Substitutions at a Minibinder Interface with a Resolvase/Invertase-Type Recombinase Catalytic Domain

The target is the resolvase/invertase-type recombinase catalytic domain-containing protein from Lacrimispora.

Target sequence: MKTDNKKSVSRNAWIYCRVASNENNSIEMQRDRLIRFANERGFNIAGISQDIGSGLDFSRKGLAETKKAVCSKNADVVLVFNVSRIGRDTLKTTAYMKELNTLGAEFLSPTDGTIDIDFLEDAISRYYIKELS

Starting minibinder, the first reference: HEREESRDEEEDYKRQKKFRRRIIKRLKELLKKLEKAKSKTKDEEERRELERKIRQLRVFLNWLEDQEEDD

In silico complex, binder last:
């Protein structure tokens, strides 16, 4: 019960990459780093999606592909280099991550570890909501 | 009234940037409080929970401050 690596069920990871512009093979470098990370952690790589575009645009096809994989239970972990790869709009990024969390996926980064969006929402609610009223 | 005014979109961007900056300020204040609490606690369970929260704060601060570079 208190075993290390307690998520003993085989983890199915979806890799998501994004760059604003793909200069000097930057999206390929991001992808290769995430593939390496997934292999080091023993994840099964269920798929990879990529976007070349603005972090402010949430109509990105790769985000939709990632959500579809989580919805269909093909993946229960989403690997990203960092939160900025998902988005640069505070509210829309938070909403996207929360939705995928609700669908059963967690977000993980090679540099940041587990990304706990519920913690962020709680912190925002406690320290900011009274400023908005 | 203002359904299609580009001025409304500009004001929304300004509000979002002000919102982000307030969040950054609040998270930095929280981070300082948690670091101080971590340095003072003798309860190992409390220390681990504080470390987890501090790590998450740093993740989100990096993300929010990276958005600031676009401004």
């Amino acid at each position: 019960m208190k075993t290390d690596n307690k998520k003993s069920v085989s983890r199915n990871a979806w890799i998501y990459c994004r760059v604003a512009s793909n200069e000097n093979n930057s999206i390929e470098m991001q992808r290769d780093r995430l593939i390496r990370f997934a292999n080091e952690r023993g994840f099964n790589i269920a798929g990879i999606s990529q976007d070349i575009g603005s972090g402010l645009d949430f109509s990105r096809k790769g985000l939709a592909e990632t959500k579809k994989a989580v919805c269909s239970k093909n993946a229960d972990v989403v690997l990203v280099f960092n939160v900025s790869r998902i988005g640069r709009d505070t509210l829309k990024t938070t909403a996207y991550m929360k939705e995928l969390n609700t669908l059963g996926a967690e977000f993980l980064s090679p540099t940041d570890g587990t990304i706990d969006i519920d913690f962020l929402e709680d912190a925002i609610s406690r320290y900011y909501i009274k400023e908005l009223s | 009234h203002e359904r299609e005014e580009s001025r409304d979109e500009e004001e929304d961007y300004k509000r979002q940037k002000k919102f982000r900056r307030r969040i950054i300020k609040r998270l930095k204040e929280l981070l300082k409080k948690l670091e101080k609490a971590k340095s003072k606690t003798k309860d190992e369970e409390e220390r681990r929970e504080l470390e987890r929260k501090i790590r998450q704060l740093r993740v989100f601060l990096n993300w929010l401050e990276d958005q600031e570079e676009d401004d």

Every structure and every binding outcome described here is computed, and none has been measured.

The first candidate carries L57F, and it is predicted to associate with the target as readily as the reference. Leu57 sits on the binder's second helix and packs on Phe119 of the target; Phe57 does the same. The pose shifts, so that binder residues Ile23 and Leu27 gain contact with target Tyr127, while Arg52 loses its salt bridge with target Asp116 and Phe60 loses Ile115 and Asp116. One greasy side chain replaces another here, and the contacts gained and lost may roughly cancel. The reference stays as it was.

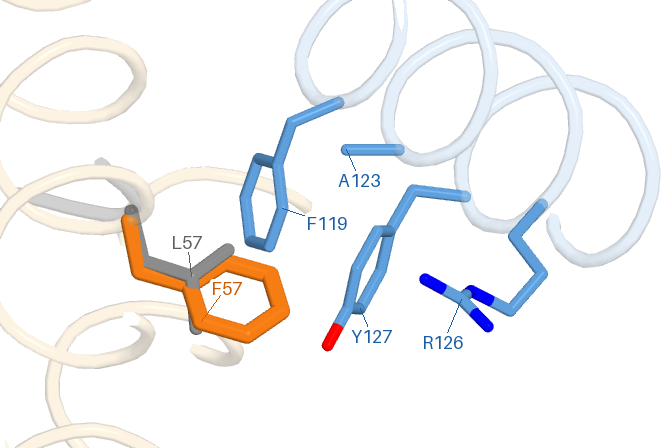
Close-up of L57F with target residues Phe119, Ala123, Arg126 and Tyr127; the old side chain is gray, the new one orange and the target blue. Each close-up shows one of several predicted models, with close polar atoms joined by dashes; the text follows the consensus of the predictions, so the two can differ.

The next candidate combines R22L, R52H and W63T. Per the model, this set probably lowers affinity for the target, and by a large margin. In the reference, Arg22 on helix 1 pairs with target Glu131, and Arg52 on helix 2 pairs with target Asp116. Trp63, also on helix 2, packs on Val83, Ser84, Thr90, Thr93 and Leu120 and hydrogen-bonds to the backbone of Gly87. Leu22 and His52 hold no steady contact, and Thr63 keeps only Val83. The loss of two charge pairs and a large aromatic surface probably accounts for the drop, though the three substitutions cannot be separated. The reference is retained.

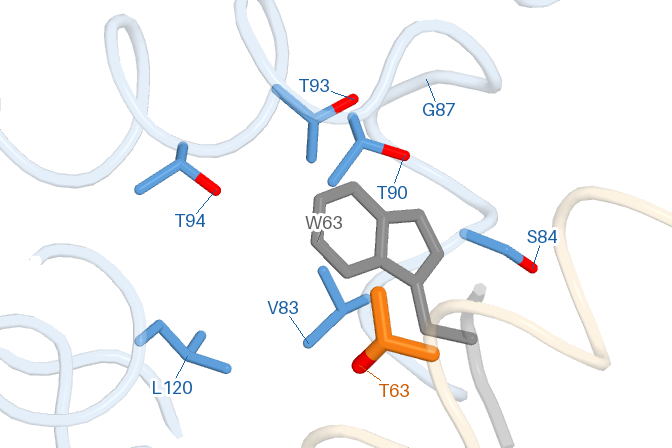
Close-up of W63T with target residues Val83, Ser84, Gly87, Thr90, Thr93, Thr94 and Leu120.

If Q16H is introduced, the predicted verdict for binding is no change. Gln16 lies on helix 1 at the edge of the interface, where it makes only marginal contact with target Asp89. His16 touches the same residue just as lightly. A side chain that contributes so little can probably be exchanged for another polar one at little cost. The reference does not change.

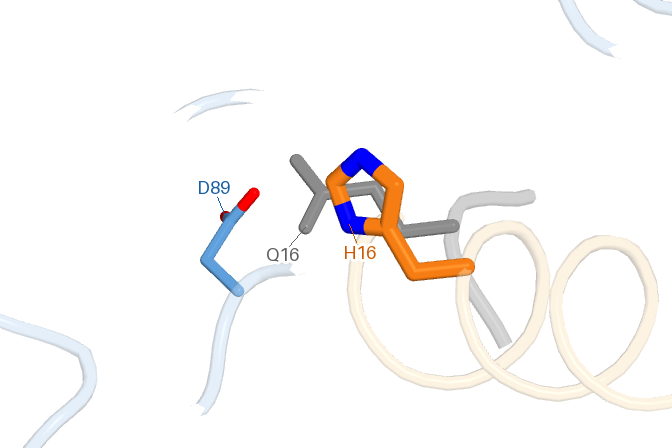
Close-up of Q16H with target residue Asp89.

With R26Y in place, the binder is predicted to bind the target as before. Arg26, on helix 1, packs on target Tyr127. Tyr26 keeps that contact and adds Ala123. An aromatic ring is chemically at home beside Tyr127, but the extra contact brings no predicted gain, and the contacts do not show why. The candidate is not carried forward.

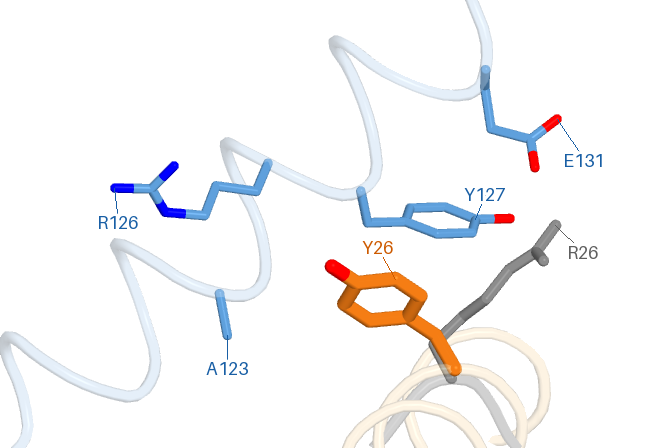
Close-up of R26Y with target residues Ala123, Arg126, Tyr127 and Glu131.

The variant with R22G, I24R and W63A shows much poorer binding in the prediction. Gly22 has no side chain with which to keep the salt bridge to target Glu131, and position 24 on helix 1 has no steady contact either before or after. Ala63 still reaches Val83 and Ser84, and its backbone hydrogen-bonds to target Arg88, but the contacts of Trp63 with Thr90, Thr93, Leu120 and the Gly87 backbone are gone. The pose also shifts, and binder Asp66 loses its salt bridge with Arg88. The shrunken side chain at position 63 is a likely contributor, but the set does not isolate it. The reference stands.

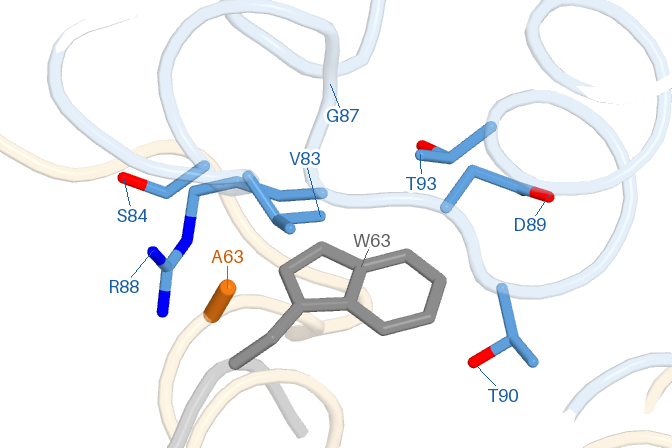
Close-up of W63A with target residues Val83, Ser84, Gly87, Arg88, Asp89, Thr90 and Thr93.

A candidate with I23F alone is predicted to associate more readily than the reference. Ile23 faces the target from helix 1 and packs on Ile124. Phe23 reaches Ala123, Ile124, Tyr127 and Tyr128, a largely nonpolar and aromatic patch. Elsewhere, Arg55 gains a hydrogen bond to the backbone of target Asp112, while Phe60 gives up Ile115, Asp116 and Ile117. The larger aromatic surface at position 23 probably outweighs those losses. I23F is carried forward, and the design containing it becomes the reference.

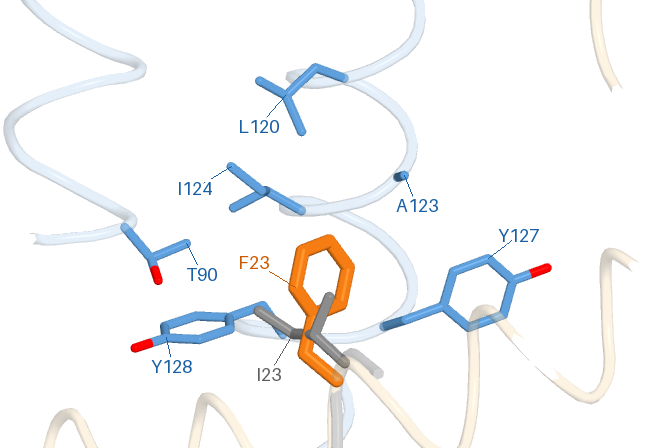
Close-up of I23F with target residues Thr90, Leu120, Ala123, Ile124, Tyr127 and Tyr128.

The same position is then changed again, by F23L. Per the model, this probably lowers affinity for the target. Leu23 only grazes Ile124, and the contacts of Phe23 with Ala123, Tyr127 and Tyr128 disappear; binder Phe19 also loses target Leu132. Leucine is nonpolar too, so the likely shortfall is size and aromatic surface rather than polarity. Phe23 remains in the reference.

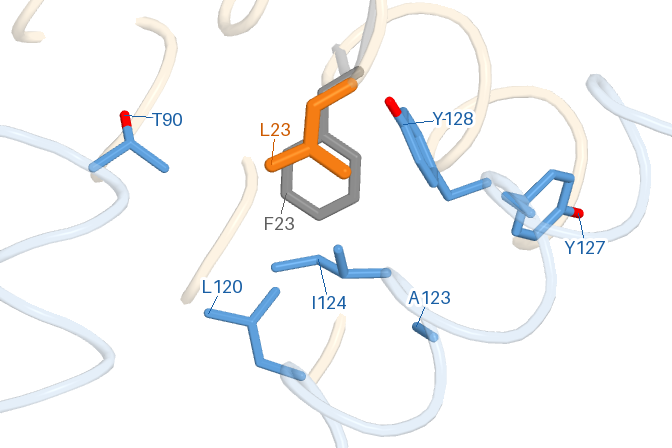
Close-up of F23L with target residues Thr90, Leu120, Ala123, Ile124, Tyr127 and Tyr128.

If R52Q, V59A and F60L are introduced together, the predicted verdict for binding is severe impairment. All three positions lie on helix 2. Gln52 lacks the charge for the salt bridge to target Asp116, and Ala59 loses the contact of Val59 with Asp112. Leu60 keeps Leu120 but not Phe119, which Phe60 also touched. Less nonpolar surface and one fewer charge pair offer a plausible joint explanation, without showing which change matters most. The reference is unaltered.

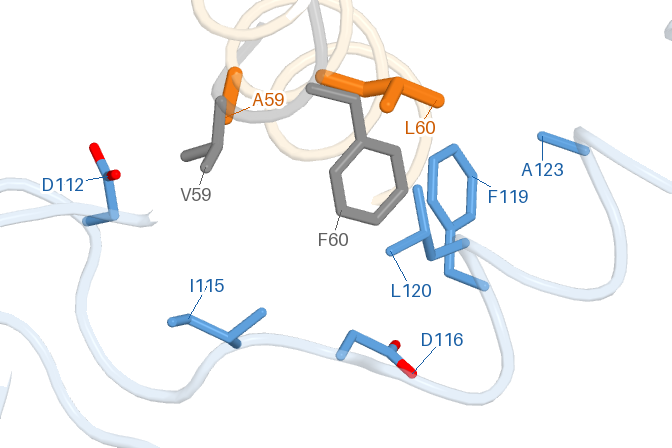
Close-up of F60L and V59A with target residues Asp112, Ile115, Asp116, Phe119, Leu120 and Ala123.

With R22H, W63N and L64Q, the binder is predicted to bind the target far less readily. In the reference, Arg22 pairs with target Glu131, Trp63 fills its place among Val83, Ser84, Thr90, Thr93 and Leu120, and Leu64 packs on Thr90. The model does not settle on a trustworthy arrangement for the variant, so its new contacts cannot be described. Replacing two nonpolar side chains on helix 2 with polar amides is a probable source of trouble, but the share of each substitution is unknown. The reference is kept.

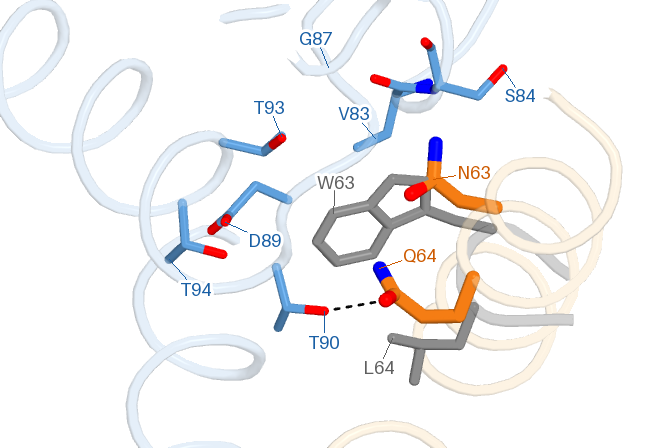
Close-up of W63N and L64Q with target residues Val83, Ser84, Gly87, Asp89, Thr90, Thr93 and Thr94.

The R55K variant shows unchanged binding in the prediction. Arg55, on helix 2, hydrogen-bonds to the backbone of target Asp112; Lys55 loses that bond but packs on the same residue. Both side chains are positively charged and suit an acidic neighbor, which may be why the exchange is neutral. The reference keeps Arg55.

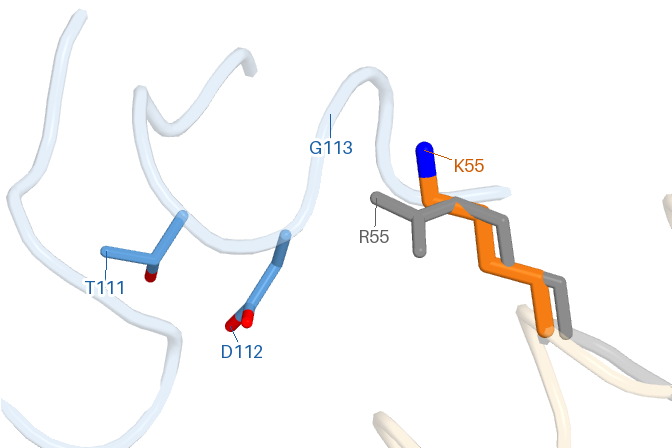
Close-up of R55K with target residues Thr111, Asp112 and Gly113.

The candidate with Y13R, R26F and D71E is predicted to associate more readily than the reference. Positions 13, on helix 1, and 71, in the terminal loop, have no steady contact before or after. Arg26 packs on target Tyr127 and pairs with Glu131. Phe26 gives up the charge pair and packs on Arg126, Tyr127 and Lys130. Nearby, binder Phe19 gains Thr90 and Tyr127. The added aromatic contact at position 26 may contribute, but R26Y alone brought no gain in the earlier background, so the credit stays with the set. All three substitutions enter the reference.

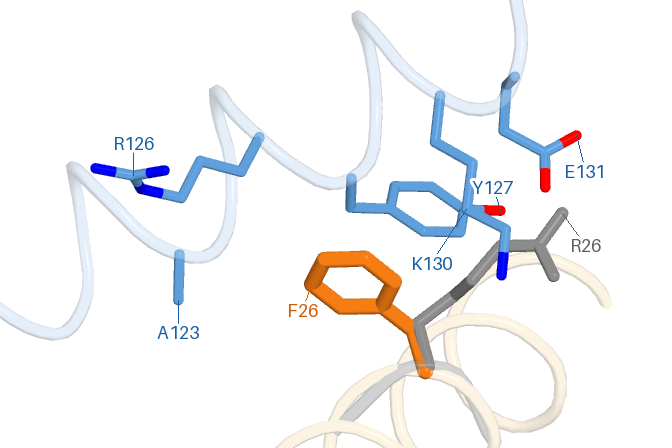
Close-up of R26F with target residues Ala123, Arg126, Tyr127, Lys130 and Glu131.

Q56A, L64I and Q67R come next, all on helix 2. Per the model, the trio probably does not alter affinity for the target. Gln56 hydrogen-bonds to the backbone of target Thr114 and Asp116 and packs on Asp116 and Phe119; Ala56 keeps only Phe119. Ile64 packs on Thr90 just as Leu64 does, as expected for two nonpolar side chains of equal size. Arg67 loses the contacts of Gln67 with Arg88 and Thr90, perhaps because like charges repel. Why these losses carry no net cost is not clear from the contacts. The reference stays in place.

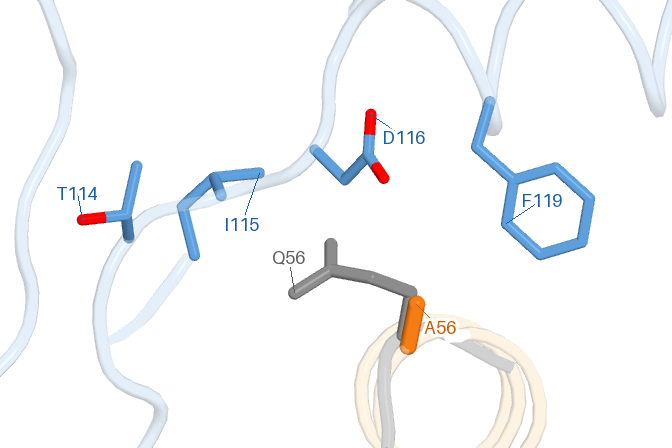
Close-up of Q56A with target residues Thr114, Ile115, Asp116 and Phe119.

If R22G, K28L and L57A are introduced, the predicted verdict for binding is improvement. In the present reference, Arg22 packs on target Tyr127, which Gly22 scarcely reaches. Position 28 on helix 1 has no steady contact in either form, and Ala57 still packs on Phe119 as Leu57 did. Binder Phe26 gains Ala123. These modest changes do not explain the gain, and nothing isolates its source. The set is carried forward as the new reference.

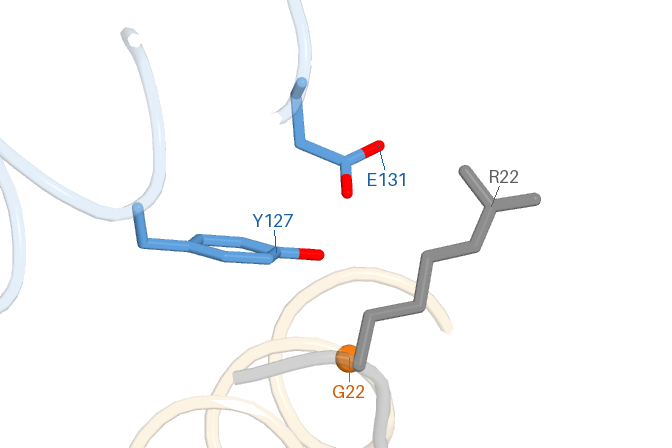
Close-up of R22G with target residues Tyr127 and Glu131.

With F23Y, the binder is predicted to bind the target far less readily. Phe23 now packs on Leu120, Ala123, Ile124 and Tyr127. Tyr23 loses Leu120 but gains Thr90, and its side chain hydrogen-bonds to the backbone of Ile124. The list of contacts is hardly poorer, so it does not explain so large a drop. One possibility is that the added hydroxyl is costly to bury in a mostly nonpolar patch. Phe23 stays in the reference.

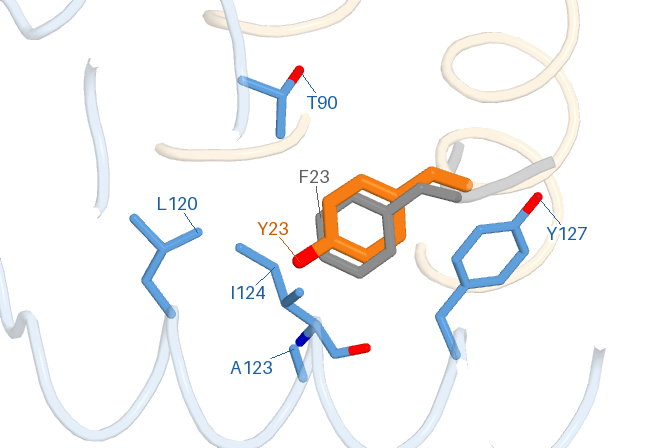
Close-up of F23Y with target residues Thr90, Leu120, Ala123, Ile124 and Tyr127.

The variant with F19M, L30V and A57E shows poorer binding in the prediction. Phe19, on helix 1, packs on target Thr90, Leu91, Tyr127 and Tyr128; Met19 keeps only the two tyrosines. Position 30 makes marginal contact in both forms. Glu57 still packs on Phe119, but it places a charge against a nonpolar ring. Either the lost aromatic surface or the new charge could contribute, and the set does not distinguish them. The reference is unchanged.

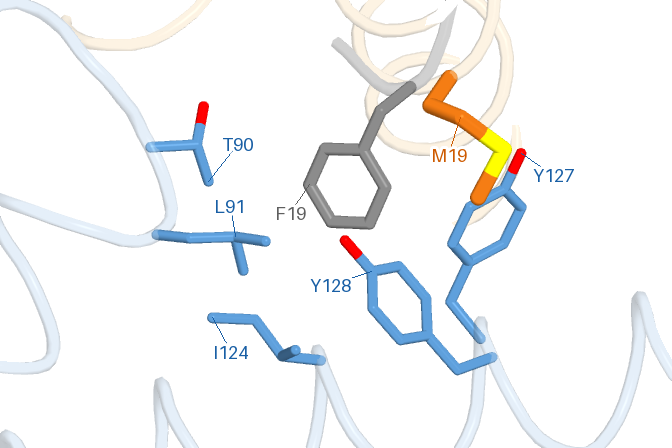
Close-up of F19M with target residues Thr90, Leu91, Ile124, Tyr127 and Tyr128.

A candidate with Q16R, D66P and Q67N is predicted to associate as readily as the reference. Gln16 now hydrogen-bonds to target Asp89, while Arg16 packs on Leu56 and Asp89. On helix 2, Asp66 pairs with Arg88 and hydrogen-bonds to Ser84, and Pro66 loses both interactions. Asn67 only brushes Arg88, where Gln67 also held Thr90. The positive charge of Arg16 beside Asp89 may offset part of the loss, but the individual effects are hidden. The reference remains.

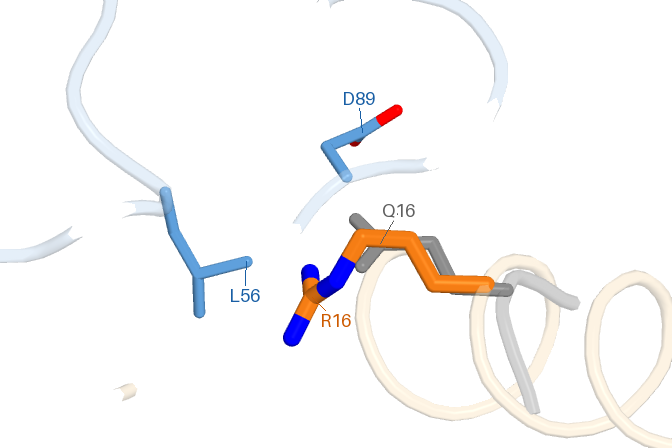
Close-up of Q16R with target residues Leu56 and Asp89.

The next set is A57L, F60L and D66N, again on helix 2. Per the model, it probably lowers affinity for the target. Leu57 packs on Phe119, as Ala57 does. Leu60 keeps Leu120 but loses the contacts of Phe60 with Ile115, Asp116 and Phe119. Asn66 has no steady contact, so the salt bridge of Asp66 with Arg88 is gone. The smaller nonpolar surface at position 60 and the missing charge at position 66 are both plausible causes. The reference is not replaced.

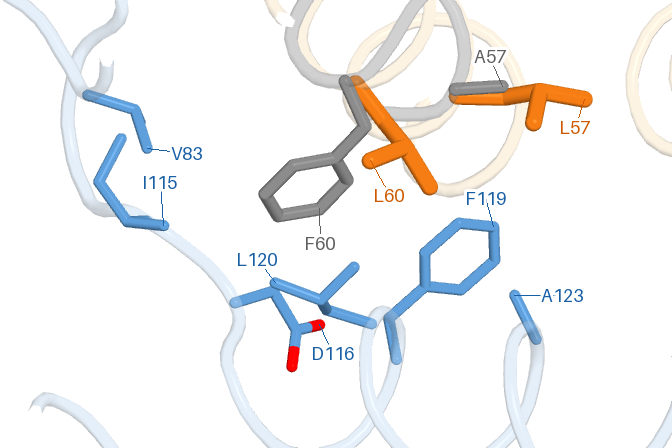
Close-up of F60L and A57L with target residues Val83, Ile115, Asp116, Phe119, Leu120 and Ala123.

The best design overall is therefore the reference set by R22G, K28L and L57A, which also carries I23F, Y13R, R26F and D71E. It is predicted to bind far better than the starting design.

Final binder sequence: HEREESRDEEEDRKRQKKFRRGFIKFLLELLKKLEKAKSKTKDEEERRELERKIRQARVFLNWLEDQEEDE

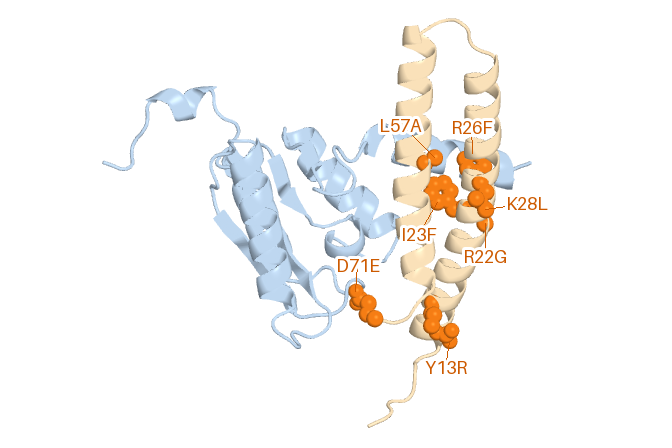
The whole final complex, with the target pale blue, the binder pale orange and the side chains that differ from the start shown as orange spheres.

Taken together, the predictions favor a binder that lays aromatic side chains from helix 1 across the target's helical surface around Leu120, Ala123, Ile124 and Tyr127. Position 23 gives the clearest lesson, because its substitutions were tried singly: phenylalanine is preferred to isoleucine and leucine, and tyrosine is strongly disfavored. Phenylalanine also appears to suit positions 19 and 26, with less certainty, since the evidence there comes mainly from combined substitutions.

On helix 2, Trp63 is best kept. Each set that replaces it with threonine, alanine or asparagine is predicted to be far worse, although other residues change at the same time. Phe60 deserves similar caution, as both sets containing F60L lose predicted affinity. Arg52 offers a positive charge to target Asp116, and both sets that remove it fare badly, again in company. Position 57 needs only a modest nonpolar side chain against Phe119; alanine, leucine and phenylalanine all occur in designs that hold up, while glutamate appears only in a weaker one.

The rim is more forgiving. Position 16 accepts histidine alone and arginine within a neutral set, and position 55 accepts lysine for arginine. Polar contacts made by Gln56, Asp66 and Gln67 can be lost within sets that stay neutral, though Asp66 is also replaced in a set that weakens binding. What the predictions advise against is trimming the large nonpolar side chains at the center, or adding polar groups there, even when a new hydrogen bond seems to pay for the change.